# Reading a minibinder interface on a SPOR domain

The binder covers a mixed surface on a SPOR domain-containing protein from the Parcubacteria group: acidic loops, a short strand with aromatic side chains, and a helix bearing basic and nonpolar ones. All structures and binding outcomes here are computed predictions, not laboratory measurements.

Target sequence: MKKTEEKRVWRLEGYDTFEGGHDAFYPIEGEYESESAAQTAARQRLKKLERSQPSSSSGGQSSTGIQDRVYIVRPNGEKYRFSG

Starting binder, 69 residues: SARREAVRRLEAAVAAFEGSEGTPPEGKRVLDAVQRARVDLAPSTAFSFLERVRRKRREVRAAELRRNQ

Modelled complex:
């Protein structure tokens, strides 16, 4: 395992399901030095999203819309959806 | 409060965008700012900002389409 890497930073992005497509991604503030730290932050973001966009009320036509998703961005730029 | 200050900053940004030419890059920047902050706002406040930004973006797109015909 390498001790240091120039881009050993994980980030989070949100995905706005109302917008859809690649324009739906938006950056979430914060940089993390491990995937575990990023996953912890992603889990907290999902909890906040559940409060602001409850899954039980996100029926597409509502003002809250379909709940946003959270993605973890790896240091190499690859991203994947974090579901919990 | 921090929430009140965040709301004031977003209001200023959204209003400026509404009064501008509303270029696609500016629209994306303002939309991102609202989306980042939404988890810390009351849901109705967040959706009001989103609706305003989205409305302006639609208006600009429609105007661009008319110009390109």
């Amino acid at each position: 395992m390498k001790k240091t890497e120039e881009k050993r930073v994980w980030r989070l992005e949100g995905y706005d399901t109302f917008e859809g497509g690649h324009d739906a991604f938006y950056p979430i503030e914060g940089e993390y030095e491990s995937e575990s730290a990023a996953q912890t932050a992603a889990r907290q973001r999902l909890k906040k999203l559940e409060r602001s966009q409850p899954s039980s009320s996100s029926g597409g036509q509502s003002s809250t819309g379909i709940q946003d998703r959270v993605y973890i961005v790896r240091p190499n730029g690859e991203k994947y959806r974090f579901s919990g | 409060s921090a929430r009140r200050e965040a709301v004031r900053r977003l209001e200023a940004a959204v209003a400026a965008f509404e009064g501008s030419e509303g270029t696609p890059p500016e629209g994306k920047r303002v939309l991102d700012a609202v989306q980042r902050a939404r988890v810390d706002l009351a849901p109705s406040t967040a959706f009001s900002f989103l609706e305003r930004v989205r409305r302006k973006r639609r208006e600009v797109r429609a105007a661009e389409l008319r110009r390109n015909q």

The binder's second helix runs across the target's strand at F25, Y26 and P27 and meets its helix at R45, K48 and L49. The binder's third helix faces target D16, F18, E19 and D23. Mutations are always in the binder, and each candidate is compared with the parent sequence, the best design so far.

## R54->K

Binder R54 forms salt bridges with target D16 and E19 and rests against F18. Can lysine do the same job?

Result: The mutation is predicted to weaken binding and is dropped. No reliable pose emerges. Lysine keeps the charge, so arginine's broad, flat guanidinium group probably matters for spanning the carboxylates beside an aromatic ring.

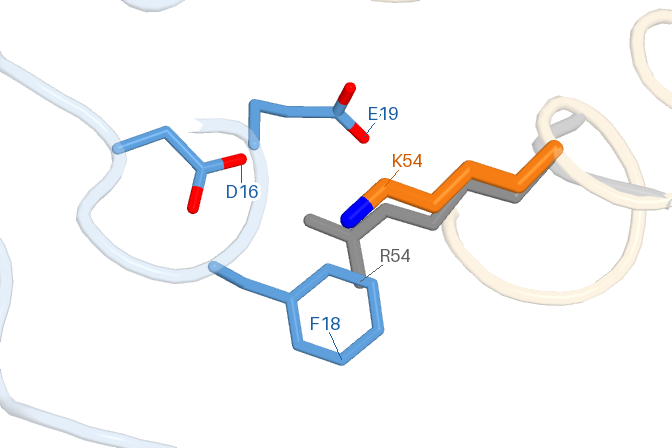
R54->K overlaid on the parent's pose near target D16, F18 and E19, with the old side chain gray, the new one orange and target residues blue. In every panel, a dashed line is a polar contact in that particular model; only those that persist from model to model count as bonds in the text.

## K28->S + L31->Q + R54->H

Binder K28 hydrogen-bonds to the backbone of target D23 and F25, L31 grazes E19, and R54 pairs with D16 and E19. What happens when all three change?

Result: The calculation disfavors this candidate and cannot place it confidently, so the parent sequence stays. Serine and histidine likely lack the reach and charge of the residues they replace, though the effects cannot be separated.

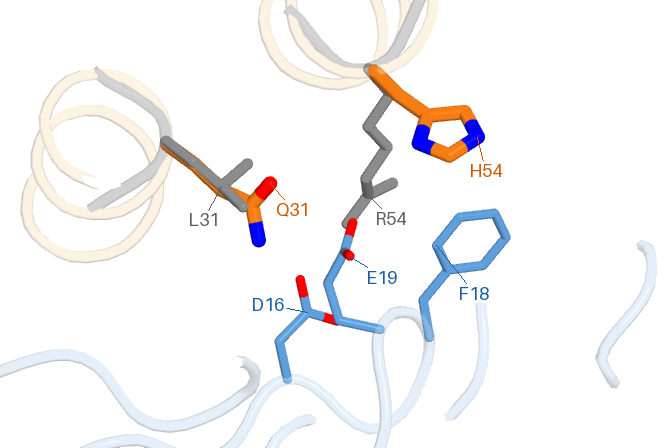
R54->H and L31->Q overlaid on the parent's pose, with target D16, F18 and E19.

## Q35->M

Binder Q35 lies against target D16 and Y26 and hydrogen-bonds to D16. How does a nonpolar side chain of similar length fare?

Result: Methionine is predicted to strengthen binding and joins the parent sequence. M35 still touches D16 and Y26, and its backbone now hydrogen-bonds to target R45. Binder R38 gains contact with L49, while binder D32 loses P27. A flexible chain may settle against Y26 well enough to offset the lost bond to D16.

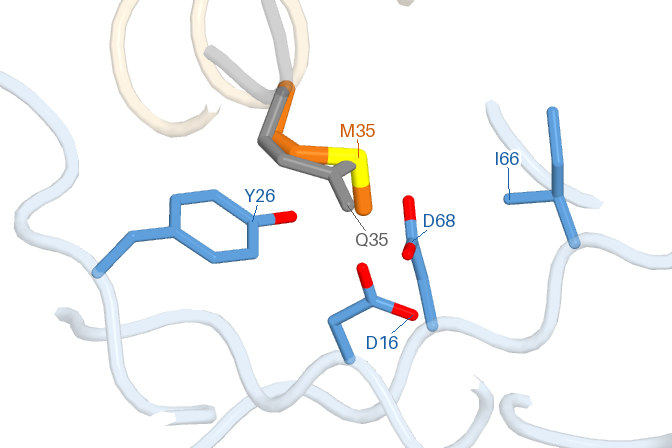
Q35->M with target D16, Y26, I66 and D68.

## M35->I + V39->K + L50->A

Binder M35 contacts target D16, Y26 and R45, and V39 nestles against R45, K48 and L49. L50 has no lasting target contact. Does this combination suit the surface?

Result: Predicted binding is much weaker, with no dependable pose, and the candidate is discarded. Lysine at 39 may be repelled by target R45 and K48, and branched isoleucine may fit poorly at 35.

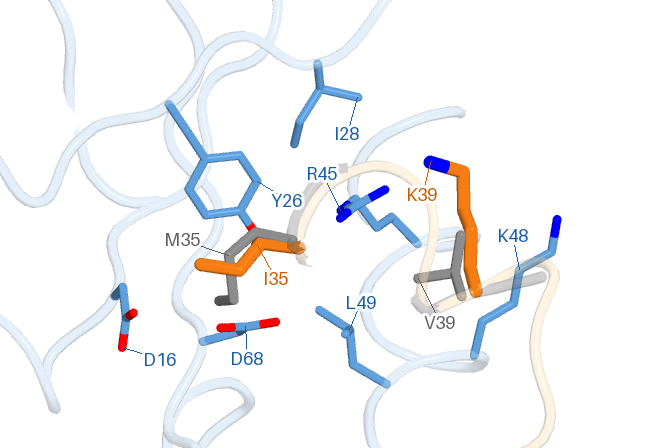
M35->I and V39->K overlaid on the parent's pose, with target D16, Y26, I28, R45, K48, L49 and D68.

## K28->V + D40->Y

Binder K28 donates hydrogen bonds to the backbone of target D23 and F25, while D40 only brushes K48. What do more hydrophobic residues bring?

Result: The pair is strongly disfavored by the calculation and is not kept. Its placement is uncertain. Valine's side chain cannot donate hydrogen bonds, a plausible cost, but the bulky tyrosine could also contribute.

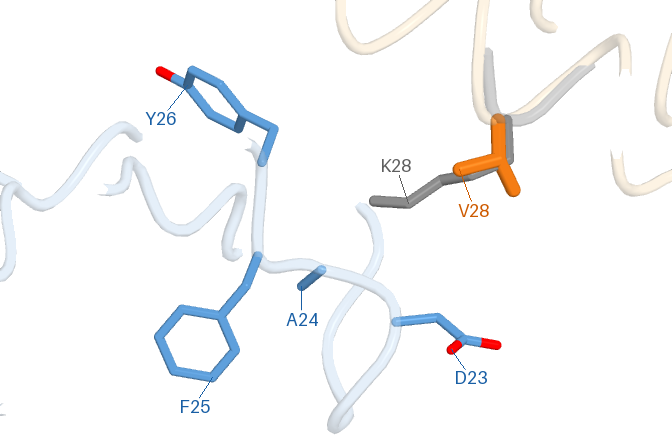
K28->V overlaid on the parent's pose, with target D23, A24, F25 and Y26.

## F47->Y + R54->V + R57->Q

Binder F47 makes no steady target contact. R54 pairs with target D16 and E19, and R57 now also pairs with E19. How does the third helix fare with these replacements?

Result: The mutations are predicted to weaken binding greatly, leaving no trustworthy pose, and the parent sequence stands. Removing two positive charges opposite an acidic loop is the likeliest cause.

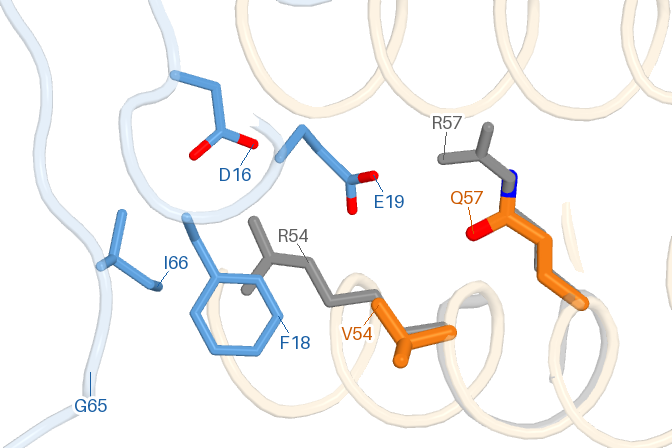
R54->V and R57->Q overlaid on the parent's pose, with target D16, F18, E19, G65 and I66.

## V39->E + R54->I

Binder V39 sits against target R45, K48 and L49, and R54 against D16, F18 and E19. Can glutamate serve near the basic residues, and isoleucine near the ring?

Result: The calculation strongly disfavors the candidate, which has no confident placement and is dropped. Isoleucine cannot form salt bridges, and glutamate may suit nonpolar L49 poorly. Either could be responsible.

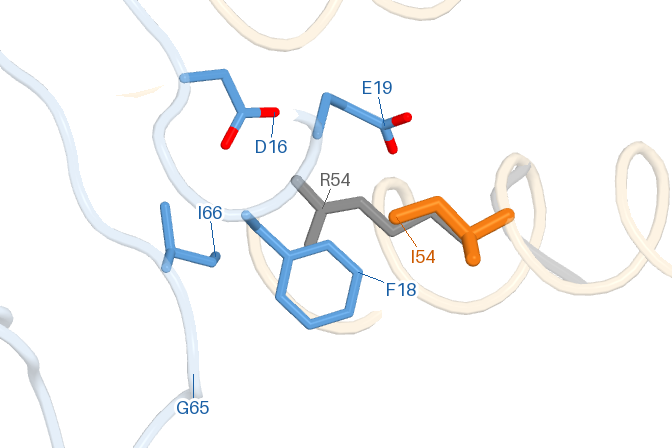
R54->I overlaid on the parent's pose, with target D16, F18, E19, G65 and I66.

## R38->Y + R54->M

Binder R38 touches target L49 and forms a salt bridge with D68, while R54 engages D16, F18 and E19. Can large neutral residues take their places?

Result: Binding is predicted to weaken sharply, and neither mutation is retained. The pose is unresolved. Both replacements offer packing surface, but the target's carboxylates presumably need positive partners.

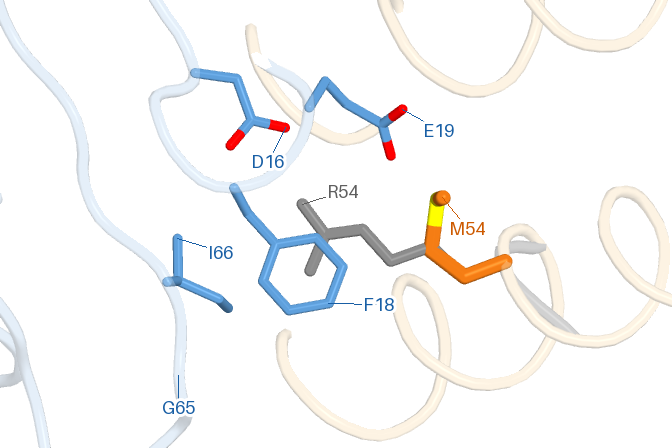
R54->M overlaid on the parent's pose, with target D16, F18, E19, G65 and I66.

## D32->N + M35->R

Binder D32 leans on target Y26, and M35 lies against D16 and Y26. What follows from removing a negative charge and adding a positive one?

Result: The pair is favored by the calculation and becomes part of the parent sequence. N32 stays on Y26. R35 keeps methionine's contacts, adding salt bridges with target D16 and E19 and a hydrogen bond to the D23 backbone.

Binder K28 trades its bonds to the target backbone for a salt bridge with D23, R38 gains contact with Q53, and L31 leaves E19. Arginine seems to combine a long packing chain with a tip suited to the acidic loop, although the charge change at 32 may share the credit.

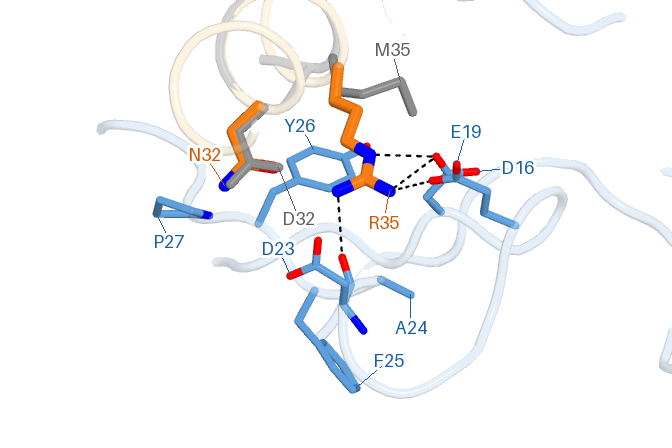
M35->R and D32->N with target D16, E19, D23, A24, F25, Y26 and P27.

## L50->R

Binder L50, in the third helix, has no consistent contact with the target. What does another arginine do here?

Result: It is predicted to weaken binding, so L50 remains. R50 forms a salt bridge with target E19, and binder R38 gains one with D16. However, binder R54 loses D16, R38 loses Q53, and the R35 backbone loses its bond to target R45. The arginines may be competing for the same carboxylates.

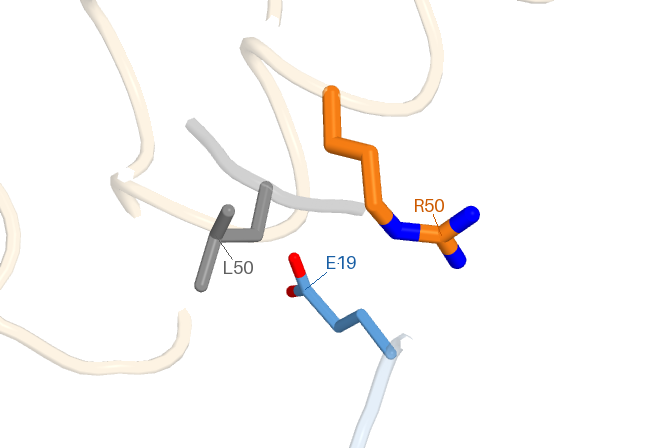
L50->R with target E19.

## R35->K

Binder R35 rests on target D16 and Y26, pairs with D16 and E19, and hydrogen-bonds with the D23 backbone and with R45. Is lysine equivalent?

Result: Lysine is strongly disfavored by the calculation, and R35 stays. K35 preserves those contacts except the salt bridge with E19. Arginine's wider tip may fit better, but the contacts alone do not explain so large a difference.

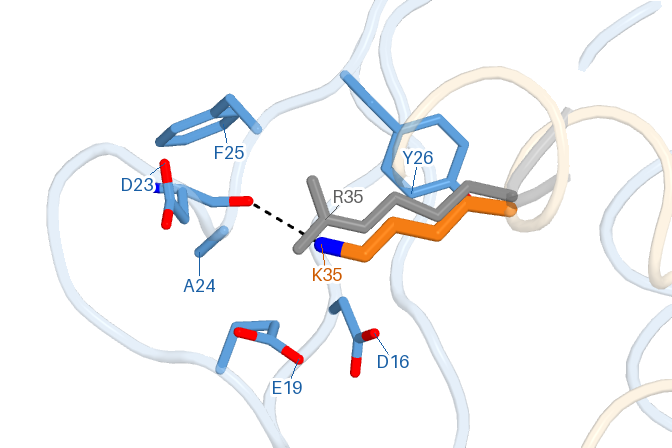
R35->K with target D16, E19, D23, A24, F25 and Y26.

## K28->R + R36->Y + T45->V

Binder K28 pairs with target D23. R36 lies along Y26, P27 and I28, with its backbone bonded to target R45. Binder T45 has no regular target contact. How does this set compare?

Result: Together the mutations are predicted to strengthen binding, and all enter the parent sequence. R28 keeps the D23 salt bridge and adds a hydrogen bond to the F25 backbone. Y36 packs against I28 and E29, hydrogen-bonds to E29 and retains the backbone bond. V45 still makes no steady contact.

The new bonds at 28 and 36 plausibly help, but neither mutation is tested alone. Binder R35 loses its salt bridge with E19, so that contact appears dispensable here.

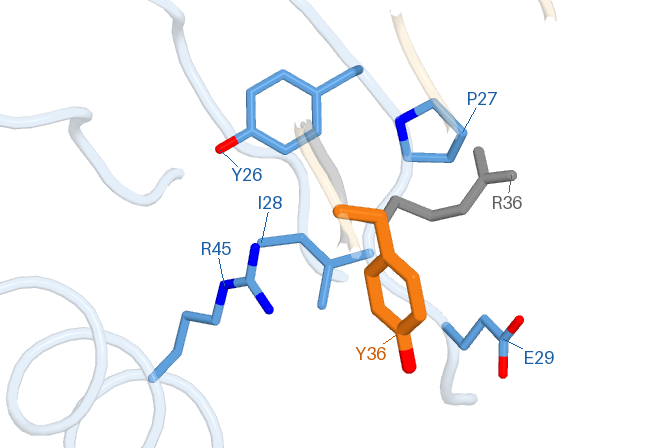
R36->Y with target Y26, P27, I28, E29 and R45.

## R35->Q + Y36->F

Binder R35 now contacts target D16, D23, A24, Y26 and R45, while Y36 touches I28 and hydrogen-bonds to E29. What if 35 returns to glutamine and the ring loses its hydroxyl?

Result: A large loss of binding is predicted, without a reliable pose, and the candidate is set aside. Glutamine cannot form the D16 salt bridge, and phenylalanine lacks a hydroxyl for E29. Both losses may matter.

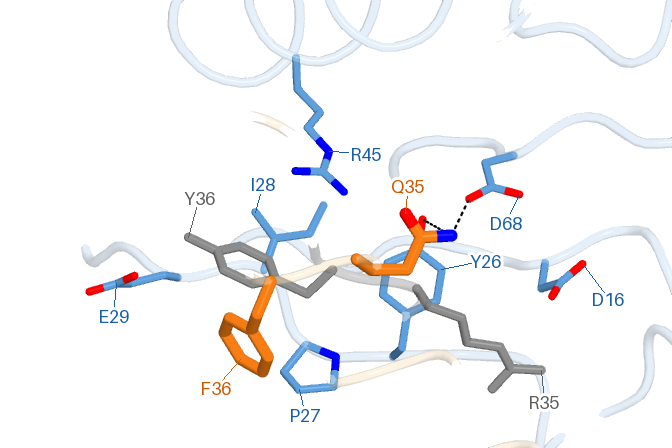
R35->Q and Y36->F overlaid on the parent's pose, with target D16, Y26, P27, I28, E29, R45 and D68.

## N32->L + D40->N

Binder N32 rests against target Y26, and D40 makes only glancing contact with K48. How do leucine and asparagine fare?

Result: The calculation weighs heavily against them and finds no convincing pose, so the parent sequence is unchanged. The modest original contacts do not explain this. Leucine may crowd Y26, or D40's charge may help near K48.

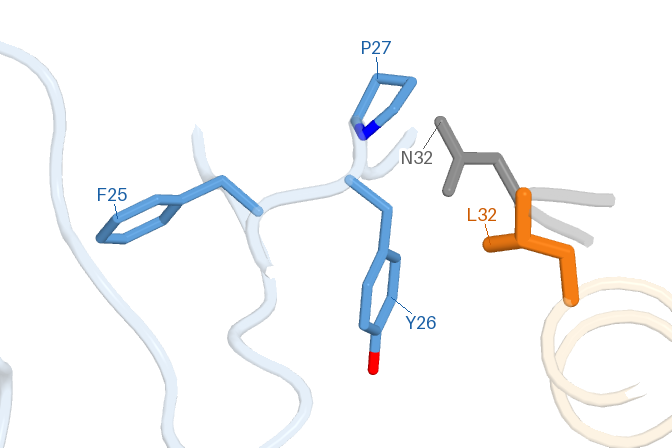
N32->L overlaid on the parent's pose, with target F25, Y26 and P27.

## Y36->A + V39->L

Binder Y36 covers target I28 and E29, and V39 fits against R45, K48 and L49. What happens when one shrinks and the other grows?

Result: These mutations are predicted to weaken binding substantially and are not carried forward. The binder shifts. A36 merely skims Y26, and binder R38 loses Q53, while L39 keeps valine's partners. Losing the ring probably costs packing, though leucine's extra bulk could also displace the helix.

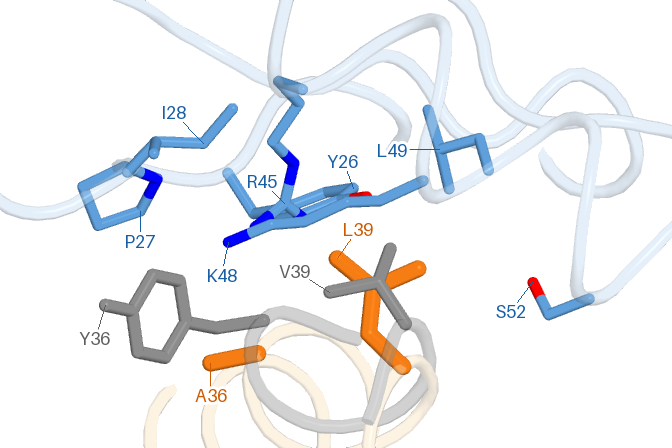
V39->L and Y36->A with target Y26, P27, I28, R45, K48, L49 and S52.

## R35->Q + F47->L

Binder R35 pairs with target D16, bonds to the D23 backbone and lies on A24 and Y26. F47 has no persistent target contact. How does glutamine fare alongside this different mutation?

Result: This candidate is also strongly disfavored by the calculation, has no confident pose and is dropped. Both candidates that restore Q35 fare poorly, which points toward the loss of arginine, although F47->L might disturb the binder's own fold.

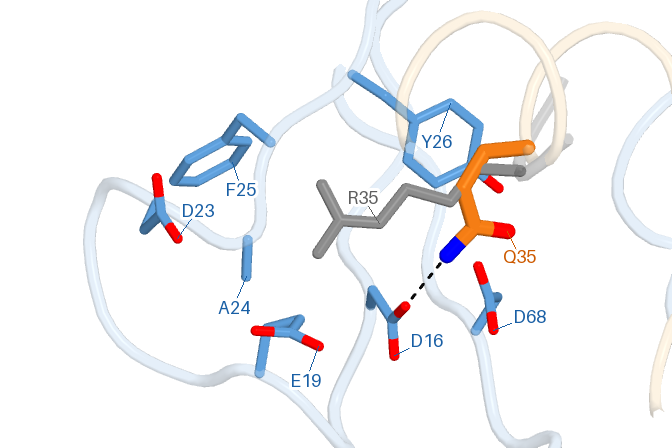
R35->Q overlaid on the parent's pose, with target D16, E19, D23, A24, F25, Y26 and D68.

## The final design

The best design carries K28->R + D32->N + Q35->R + R36->Y + T45->V. It is predicted to bind far better than the starting binder, and its interface is modelled with confidence.

Final sequence: SARREAVRRLEAAVAAFEGSEGTPPEGRRVLNAVRYARVDLAPSVAFSFLERVRRKRREVRAAELRRNQ

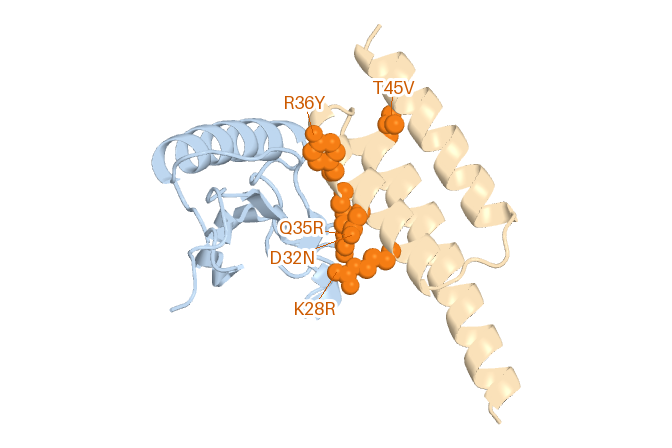
The whole final complex, with the target pale blue, the binder pale orange and side chains that differ from the start as orange spheres.

## What this target wants

The predictions favor arginines facing the target's acidic residues. The clearest cases are binder R35, against D16 and Y26, and R54, against D16, F18 and E19: even lysine is disfavored at both. Binder R28 serves target D23 and the F25 backbone, and R38 serves D68 and Q53, though the evidence for these comes from combined mutations.

Around them, the favored design places asparagine at 32 against target Y26, tyrosine at 36 against I28 and E29, and compact valine at 39 against R45, K48 and L49. Binder P43 adds contact with target S52.

The calculations argue against shortening or neutralizing the interface arginines and, less directly, against removing the ring at 36 or putting charge or bulk at 39. They also disfavor an extra arginine at 50, where a new salt bridge comes at the expense of existing contacts.